Mutational analysis of a minibinder against a glutathione transferase

The target is a glutathione transferase from Sphingomonadales.

Target sequence: MKLYDADRAPSPRRVRIYLAEKAISVERVAVDLRAGEHLQPAYLAINPRGTVPALQLDDGEVIGDSVAICRFFEALHPDPPLFGARPVEIARIAVWTRRIEAEGYAGVVYALRNTAARFAGRAETGRWPPLEQIPALAERGRAMWGAFVETLDSRLGESEWIGGDRYSFADISALTAVDFATAAGLGGAGEAANVMRWYESVAARPSAAA

Starting binder sequence: DYIDDFLKRYFASSKDLKLLEIFFANNLNGKYKKEFKALKKAIKSSKNDEKAIYKKFQTFFKKFFDDFLDDFDYI

Modelled complex:
Amino acid sequence: MKLYDADRAPSPRRVRIYLAEKAISVERVAVDLRAGEHLQPAYLAINPRGTVPALQLDDGEVIGDSVAICRFFEALHPDPPLFGARPVEIARIAVWTRRIEAEGYAGVVYALRNTAARFAGRAETGRWPPLEQIPALAERGRAMWGAFVETLDSRLGESEWIGGDRYSFADISALTAVDFATAAGLGGAGEAANVMRWYESVAARPSAAA
Amino acid sequence: DYIDDFLKRYFASSKDLKLLEIFFANNLNGKYKKEFKALKKAIKSSKNDEKAIYKKFQTFFKKFFDDFLDDFDYI
């Protein structure tokens, strides 16, 4: 099977960190986002959404979502249980994974895609009809990220890891979101004491450089 | 512009270069490592001159983020 990947895009990094934490090897195929390879017919035949990452199985089936790709590998390799093992642990990791995506990550996307001139007409990721940038969504995105940093700091004041008493996919998701926010010019995480303590810990893991 | 807005927000809201060092260590993938090391040295030598520090950050971030942000067609 093949993992279609891009070095600096946040979503493929989530999968790379997961695979490194599980010591799983998969053939990786680079997709040249700058050259628009993700929007060309050859790639769209693999993943019609025009997004990365995408996992192509040996029978030709394609999984086109980073969390779903990681869950596919979790089912094959349940240890270490990065999506949890106990019912409440599984639920808590799922809750935080969704909150990180909907409240934090989405805010960074709004802030970036509705501001940077290169996204004019392309204000959403992947294959969409032309979508105009909305300056108010950029403001909303910055506010969402600020509020999410406070939420995350409060959670990490009560727990060593986002999902509970051990490292999990929620920590992988949040790490990539914090680094994406930094790259998109959204600060605040470094001034949140619990977030910073947690960030130093999770970012020191060898998988953070995957 | 975008880089100027980023530097104003980040520099004003956080003085902790440690997060930036960790971010670059994990996300440079060897690229710009020498430039980042030079930036850290230059900031030390400009300790009390906020304008000089801002210019050095601006130069480095502009080069890095122009390359880095070009790949944000995907989330």

Every structure described here, and every gain, loss or preservation of binding, is computed rather than measured.

(1) Proline in place of binder Leu20 and Ile75, with methionine in place of Phe64 and Asp67, is a predicted regression from the starting design, which remains the incumbent. The binder shifts, and its positions 67 and 70 lose their salt bridges to target Arg34. Pro75 rests against target Ser11 but gives up the isoleucine's packing with target Tyr105 and Phe180. Proline may also distort the second helix, although these effects cannot be separated.

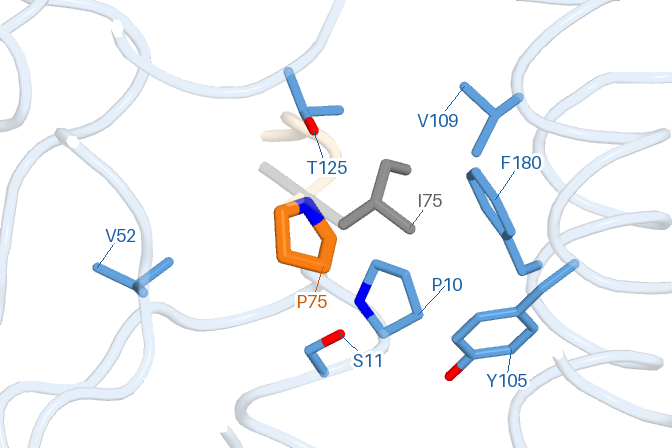
Proline (orange) in place of binder Ile75 (gray), with target residues including Ser11, Tyr105 and Phe180 in blue. Each close-up shows one of several predicted models, with close polar atoms joined by dashes; the discussion ignores those that don't recur across predictions.

(2) Phenylalanine in place of binder Tyr2, glycine in place of Ser13 and asparagine in place of Lys18 and Leu20 probably impair binding severely. The variant cannot be placed reliably on the target, so its contacts are unknown. In the incumbent, Tyr2 hydrogen-bonds to the backbone of target Ala184 and Lys18 pairs with target Glu200; removing the hydroxyl or the charge could contribute.

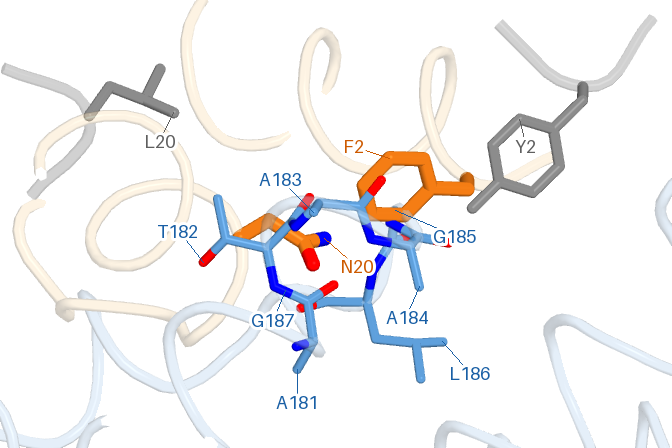
Phenylalanine in place of binder Tyr2 and asparagine in place of Leu20, overlaid on the incumbent's pose beside target Ala181 to Gly187.

(3) With phenylalanine in place of binder Lys18 and glutamate in place of Phe23, the complex is predicted to be far weaker than the incumbent's. Again no dependable arrangement emerges. Phe23, in the second helix, ordinarily lies against target Asp179, Thr182 and Ala183, where a carboxylate would plausibly be repelled by the aspartate. Phenylalanine at 18, meanwhile, cannot form the lysine's salt bridge.

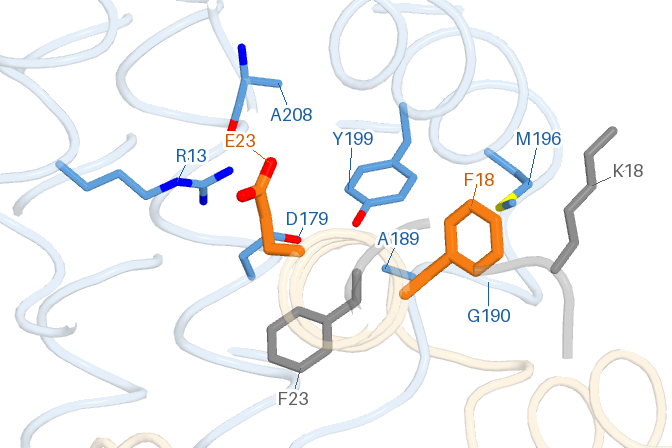
Glutamate in place of binder Phe23 and phenylalanine in place of Lys18, overlaid on the incumbent's pose near target Asp179, Met196 and Tyr199.

(4) The variant with serine in place of Ile75 is expected to be about as good a binder as the incumbent and is not retained. The binder's terminal residue trades target Ser11, Tyr105 and Phe180 for target Ala9, which suggests that the isoleucine's hydrophobic packing adds little.

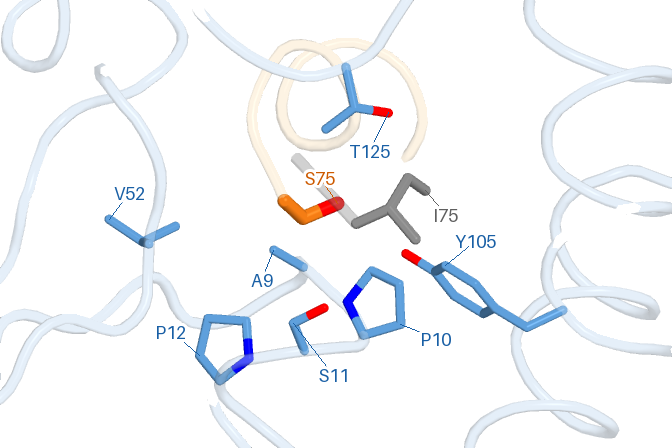
Serine in place of binder Ile75, near target Ala9, Ser11 and Tyr105.

(5) Tryptophan in place of binder Tyr2 and Asp16, aspartate in place of Arg9 and histidine in place of Phe68 are together roughly neutral for computed affinity. Positions 2 and 9 lose their hydrogen bonds to the target backbone, and His68 lacks the phenylalanine's contact with target Arg8 and Ala183. New packing of binder Tyr74 against target Pro10 and Phe180 may compensate. The incumbent stands.

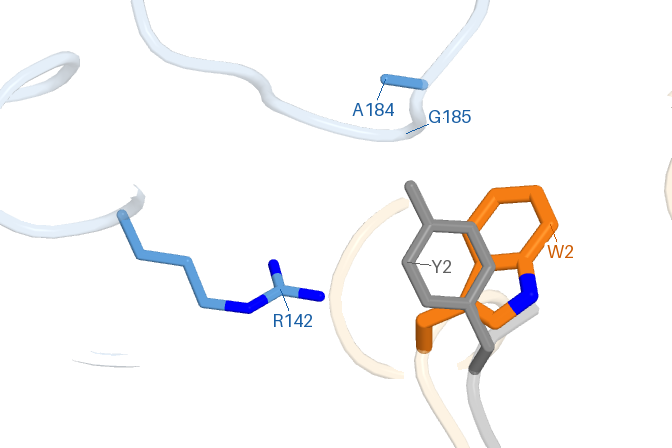
Tryptophan in place of binder Tyr2 near target Arg142, Ala184 and Gly185, with the earlier binder overlaid on the new pose.

(6) Phenylalanine in place of binder Tyr74 brings essentially no predicted change from the incumbent and is not kept. Without its hydroxyl, this ring in the C-terminal tail moves from target Leu33 and His38 to target Pro10. The two placements appear to be of similar value.

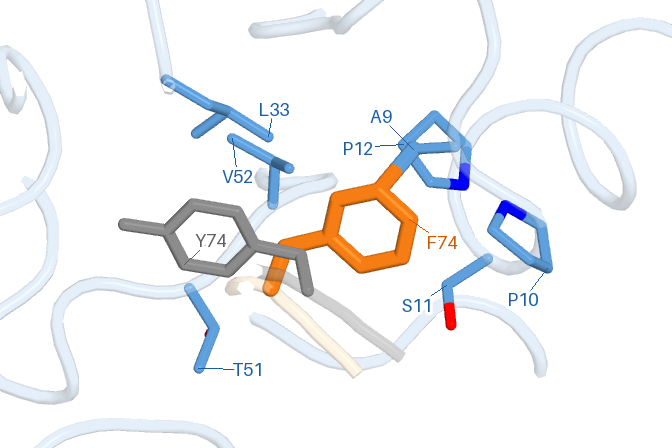
Phenylalanine in place of binder Tyr74, near target Pro10, Ser11 and Leu33.

(7) Tryptophan in place of binder Arg9 and serine in place of Tyr10 probably make little difference to binding, and neither is adopted. The first helix loses the arginine's hydrogen bond to the backbone of target Gly185. Trp9 only grazes target Gly187 and Ser10 makes no lasting contact, so these positions seem to matter little in this design.

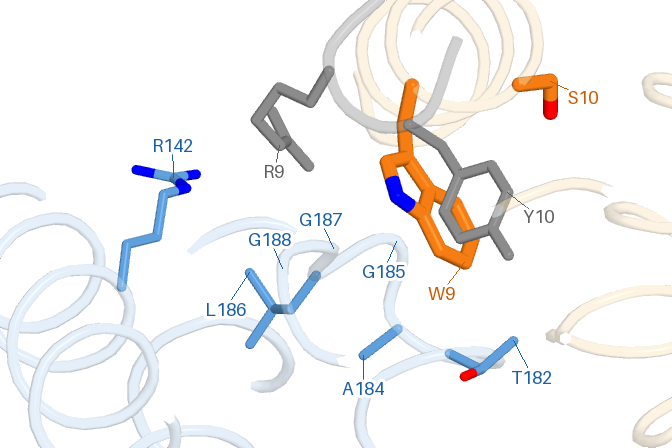
Tryptophan in place of binder Arg9 and serine in place of Tyr10, beside target Gly185 to Gly188.

(8) With histidine in place of binder Phe6, leucine in place of Phe23 and Tyr74, and isoleucine in place of Phe65, the modelled complex is about as tight as that of the incumbent, which stays. Leu23 preserves the packing against target Asp179, Thr182 and Ala183, suggesting that a nonpolar side chain suffices there without a ring. His6 has only slight contact with target Ala184 and Gly185, while Leu74 finds target Phe180.

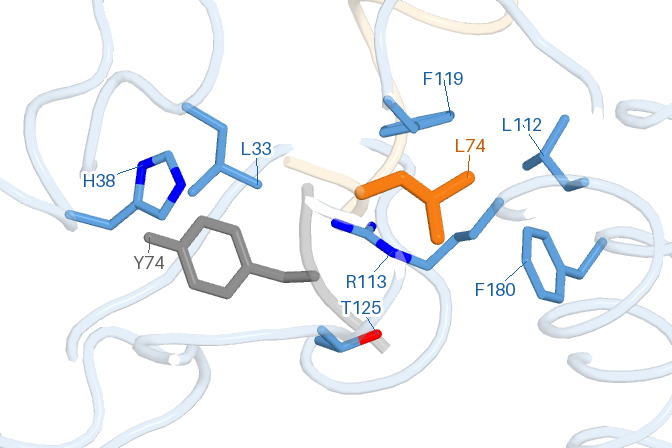
Leucine in place of binder Tyr74, near target Leu33, His38 and Phe180.

(9) The variant with leucine in place of Ile3 and aspartate in place of Tyr74 is predicted to be a far better binder and becomes the incumbent. Where the tyrosine lay against target Leu33 and His38, Asp74 settles among target Ala9 to Pro12 and Val52. It hydrogen-bonds to the backbone and side chain of target Ser11 and to target Tyr105, donors well suited to a carboxylate. Binder Asp67 also gains a salt bridge to target Arg8. Position 3 has no persistent contact before or after, so Asp74 is the likelier cause, though it is not tested alone.

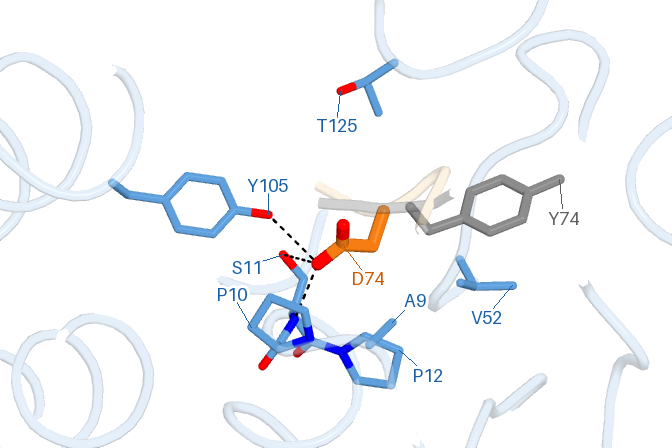
Aspartate in place of binder Tyr74, among target Ala9 to Pro12, Val52 and Tyr105.

(10) Aspartate in place of binder Lys15, tryptophan in place of Phe64, methionine in place of Phe68 and isoleucine in place of Phe72 sharply reduce predicted affinity. Ile72 still reaches target Leu112 and Phe180 but no longer Ala9 or Phe119, and Met68 keeps target Ala183 but loses Arg8. The replacements may cover this surface less fully than the rings, but no single mutation can be blamed.

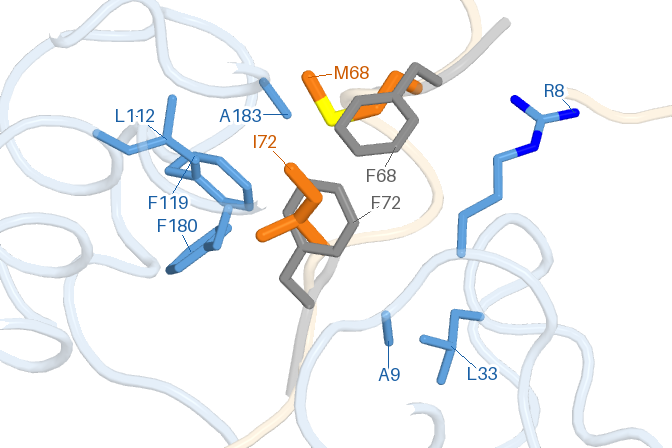
Isoleucine in place of binder Phe72 and methionine in place of Phe68, near target Arg8, Leu112, Phe119 and Phe180.

(11) Glutamine in place of binder Phe65 is a large predicted regression from the incumbent. The phenylalanine, in the fourth helix, only brushes target Ala183, whereas glutamine hydrogen-bonds to that residue's backbone, so the local contacts do not explain the loss. The ring may instead support the binder's fold, which would fit the distant effects: binder Ser13 loses target Glu191, and binder Asp74 loses target Pro10.

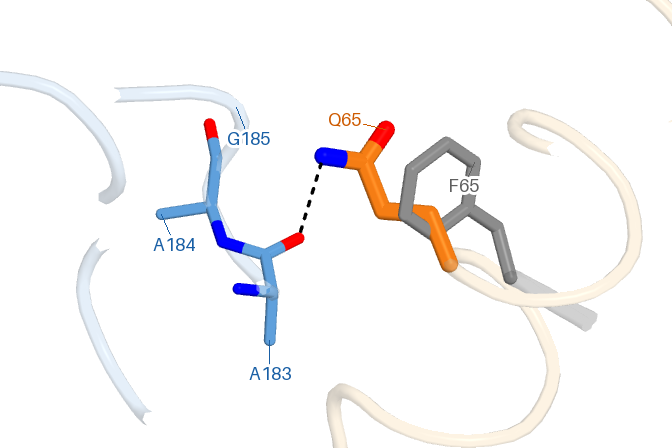
Glutamine in place of binder Phe65, beside target Ala183, Ala184 and Gly185.

(12) Lysine in place of binder Ala12, serine in place of Lys15, phenylalanine in place of Leu28 and alanine in place of Asp73 probably improve binding, and all are carried forward. Ser15 hydrogen-bonds to the backbone of target Gly190, which the lysine only skimmed. Phe28 maintains contact with target Arg8, and Lys12 stays off the interface. Ala73 surrenders an extensive network, including salt bridges to target Arg113 and Arg122, and instead bonds to Arg122 through its own backbone. Gains elsewhere may outweigh this: binder Arg9 pairs with target Glu191, and binder Phe68 and Leu69 reach target Leu112 and Ala116, respectively.

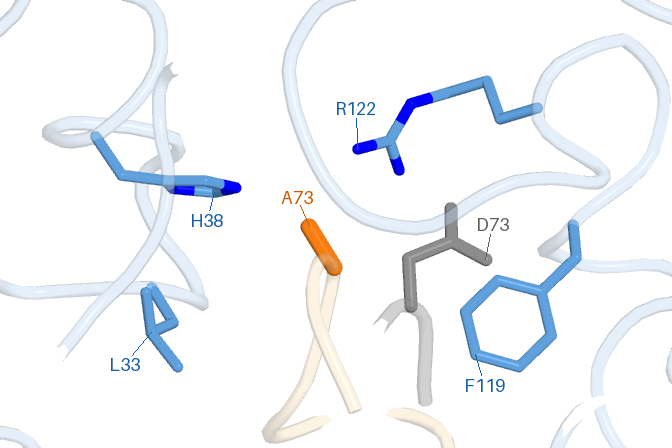
Alanine in place of binder Asp73 near target His38, Phe119 and Arg122, with the earlier binder overlaid on the new pose.

(13) With lysine in place of binder Ser15, tyrosine in place of Phe68, isoleucine in place of Leu69 and aspartate in place of Ala73, the complex is predicted to be far weaker than the incumbent's. The bond from position 15 to target Gly190 disappears, and the restored Asp73 lies against target Ala9 and Pro10 without recovering its salt bridges. Tyr68 leaves target Leu112 and Phe180, and Ile69 leaves target Leu112 and Ala116. Withdrawal from this hydrophobic patch is one plausible cause among several.

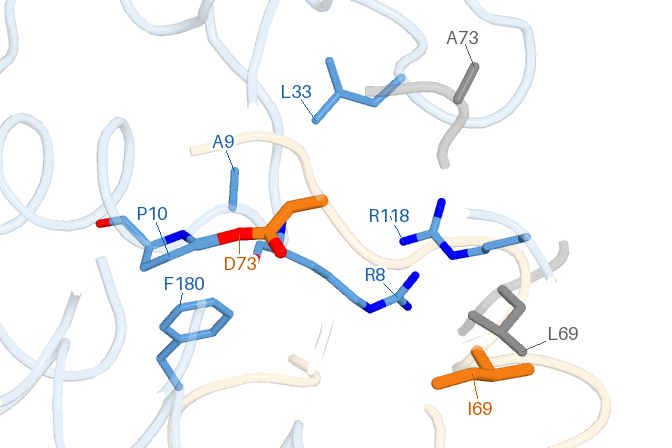
Aspartate in place of binder Ala73 and isoleucine in place of Leu69 near target Ala9, Pro10 and Arg118, with the earlier binder overlaid on the new pose.

(14) The variant with glutamate in place of Asp66 is computed to be about as good a binder as the incumbent and is set aside. Neither acid at this position in the binder's fourth helix engages the target steadily, so lengthening the side chain while keeping its charge presumably disturbs little.

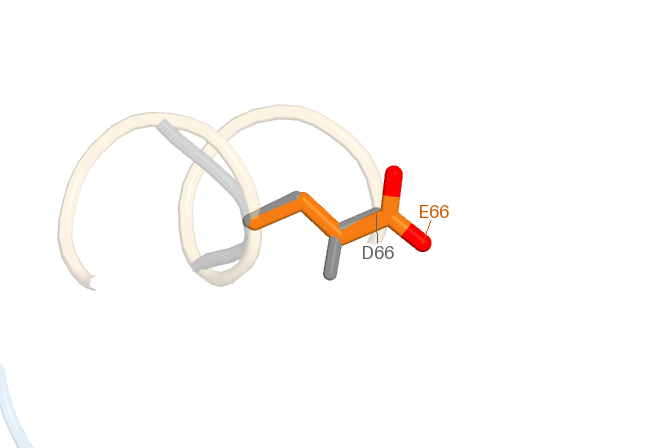
Glutamate in place of binder Asp66, with no target residue near enough to be drawn.

(15) Methionine in place of binder Lys18 greatly reduces predicted affinity. The lysine lies along target Met196 and Glu200 and forms a salt bridge with the latter; methionine, similar in reach but uncharged, makes only glancing contact with them. This isolated mutation points to the charge pair as an anchor for the second helix, consistent with the large losses in the variants carrying asparagine or phenylalanine here.

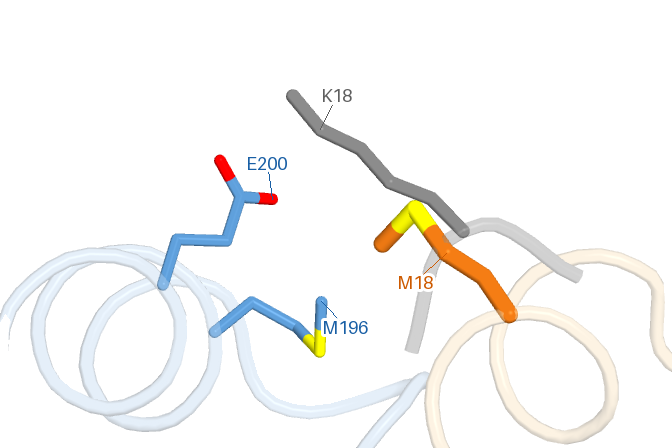
Methionine in place of binder Lys18, beside target Met196 and Glu200.

(16) Alanine in place of binder Asp16 is a predicted improvement and gives a new incumbent. The aspartate sits close to the like charge of target Glu191, whereas alanine fits against target Gly190 and forms a backbone-to-backbone hydrogen bond with it. Binder Tyr10 now bonds to the backbone of target Gly188 and Gly190, and binder Leu3 meets target Gly185. Relief of repulsion and small size may both matter, since bulky tryptophan also removed this charge in variant 5, among other mutations, without a net gain.

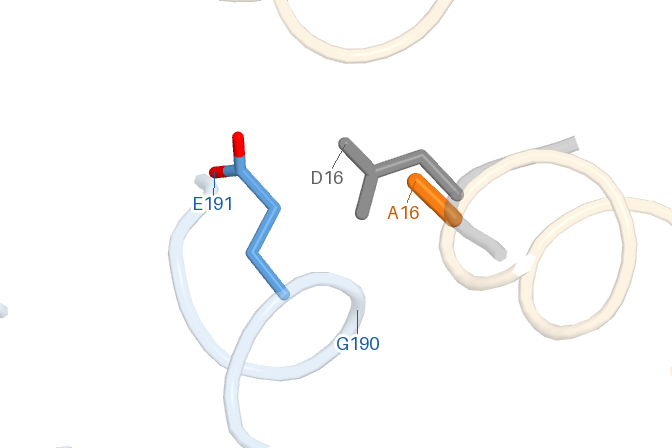
Alanine in place of binder Asp16, beside target Gly190 and Glu191.

(17) Phenylalanine in place of binder Leu20 and methionine in place of Tyr54 probably impair binding greatly. Position 20 touches target Thr182 only lightly before and after, and position 54 stays off the interface, so direct contacts offer no explanation. Binder Tyr2 and Leu3 lose packing with the target, which hints that altered packing within the binder displaces its first helix.

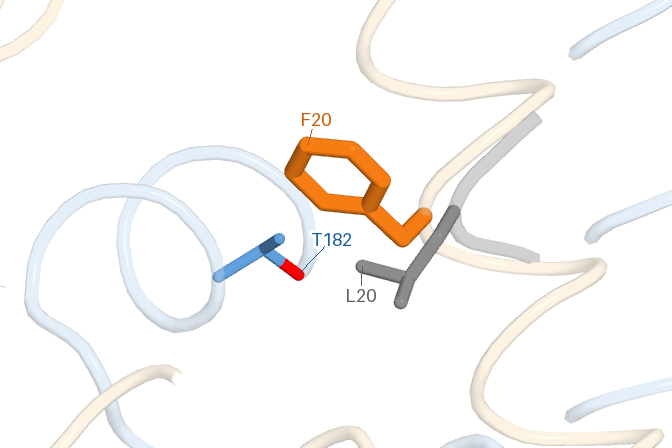
Phenylalanine in place of binder Leu20, beside target Thr182.

(18) With glutamate in place of binder Asp5, the complex is expected to be about as tight as the incumbent's, and the mutation is not kept. This first-helix position has no sustained target contact with either side chain, and its charge is unchanged.

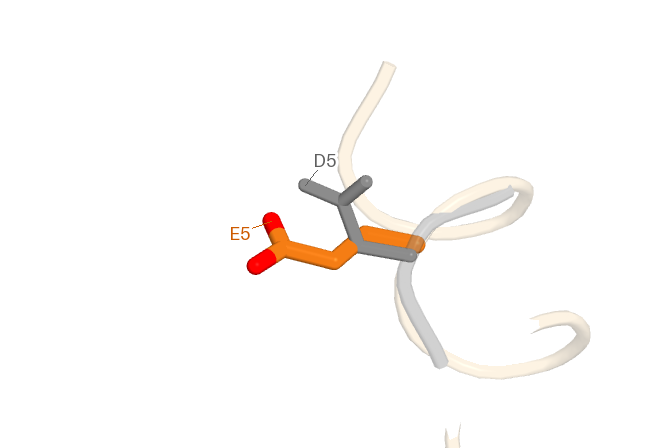
Glutamate in place of binder Asp5, with no target residue near enough to be drawn.

The best design overall is variant 16, which is predicted to bind far better than the starting design. It carries the mutations to Leu3, Lys12, Ser15, Ala16, Phe28, Ala73 and Asp74.

Final binder sequence: DYLDDFLKRYFKSSSALKLLEIFFANNFNGKYKKEFKALKKAIKSSKNDEKAIYKKFQTFFKKFFDDFLDDFADI

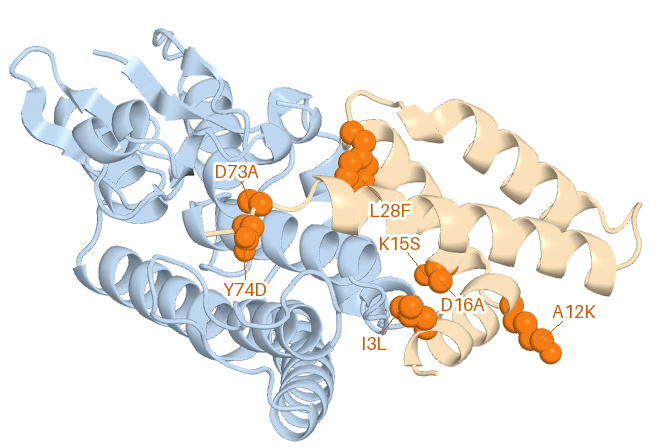
The final complex, with the target in pale blue, the binder in pale orange and side chains that differ from the start as orange spheres.

The predictions favor a binder that lays nonpolar side chains on two neighboring target surfaces. Binder Leu19, Ile22 and Phe23 cover the region around target Thr182, Met196 and Tyr199, with leucine apparently acceptable at 23. Binder Phe68, Leu69 and Phe72 cover the patch formed by target Leu112, Ala116, Phe119 and Phe180. Support for these residues comes from contacts and combined mutations, and histidine at 68 is tolerated in an early variant. Single mutations give firmer evidence for a positive charge at binder position 18, opposite target Glu200, and for phenylalanine over glutamine at 65.

Along the target's glycine-rich stretch from Gly185 to Glu191, the predictions favor small, uncharged residues at binder positions 15 and 16 that can hydrogen-bond with the target backbone, with binder Tyr2, Leu3, Phe6, Arg9 and Tyr10 lying alongside. In the binder's tail they favor aspartate at 74, with two reservations: it arrives together with Leu3, and in the final model its bonds to target Ser11 and Tyr105 give way to a bond from its backbone to target His38.

The predictions argue against removing the charge of binder Lys18, placing an acid beside target Glu191 and, less certainly, placing one beside target Asp179. They also caution against treating hydrophobic binder residues as expendable merely because they make little target contact: replacing Phe65 with glutamine is costly on its own, and every variant that alters Leu20 fares worse, although always in the company of other mutations.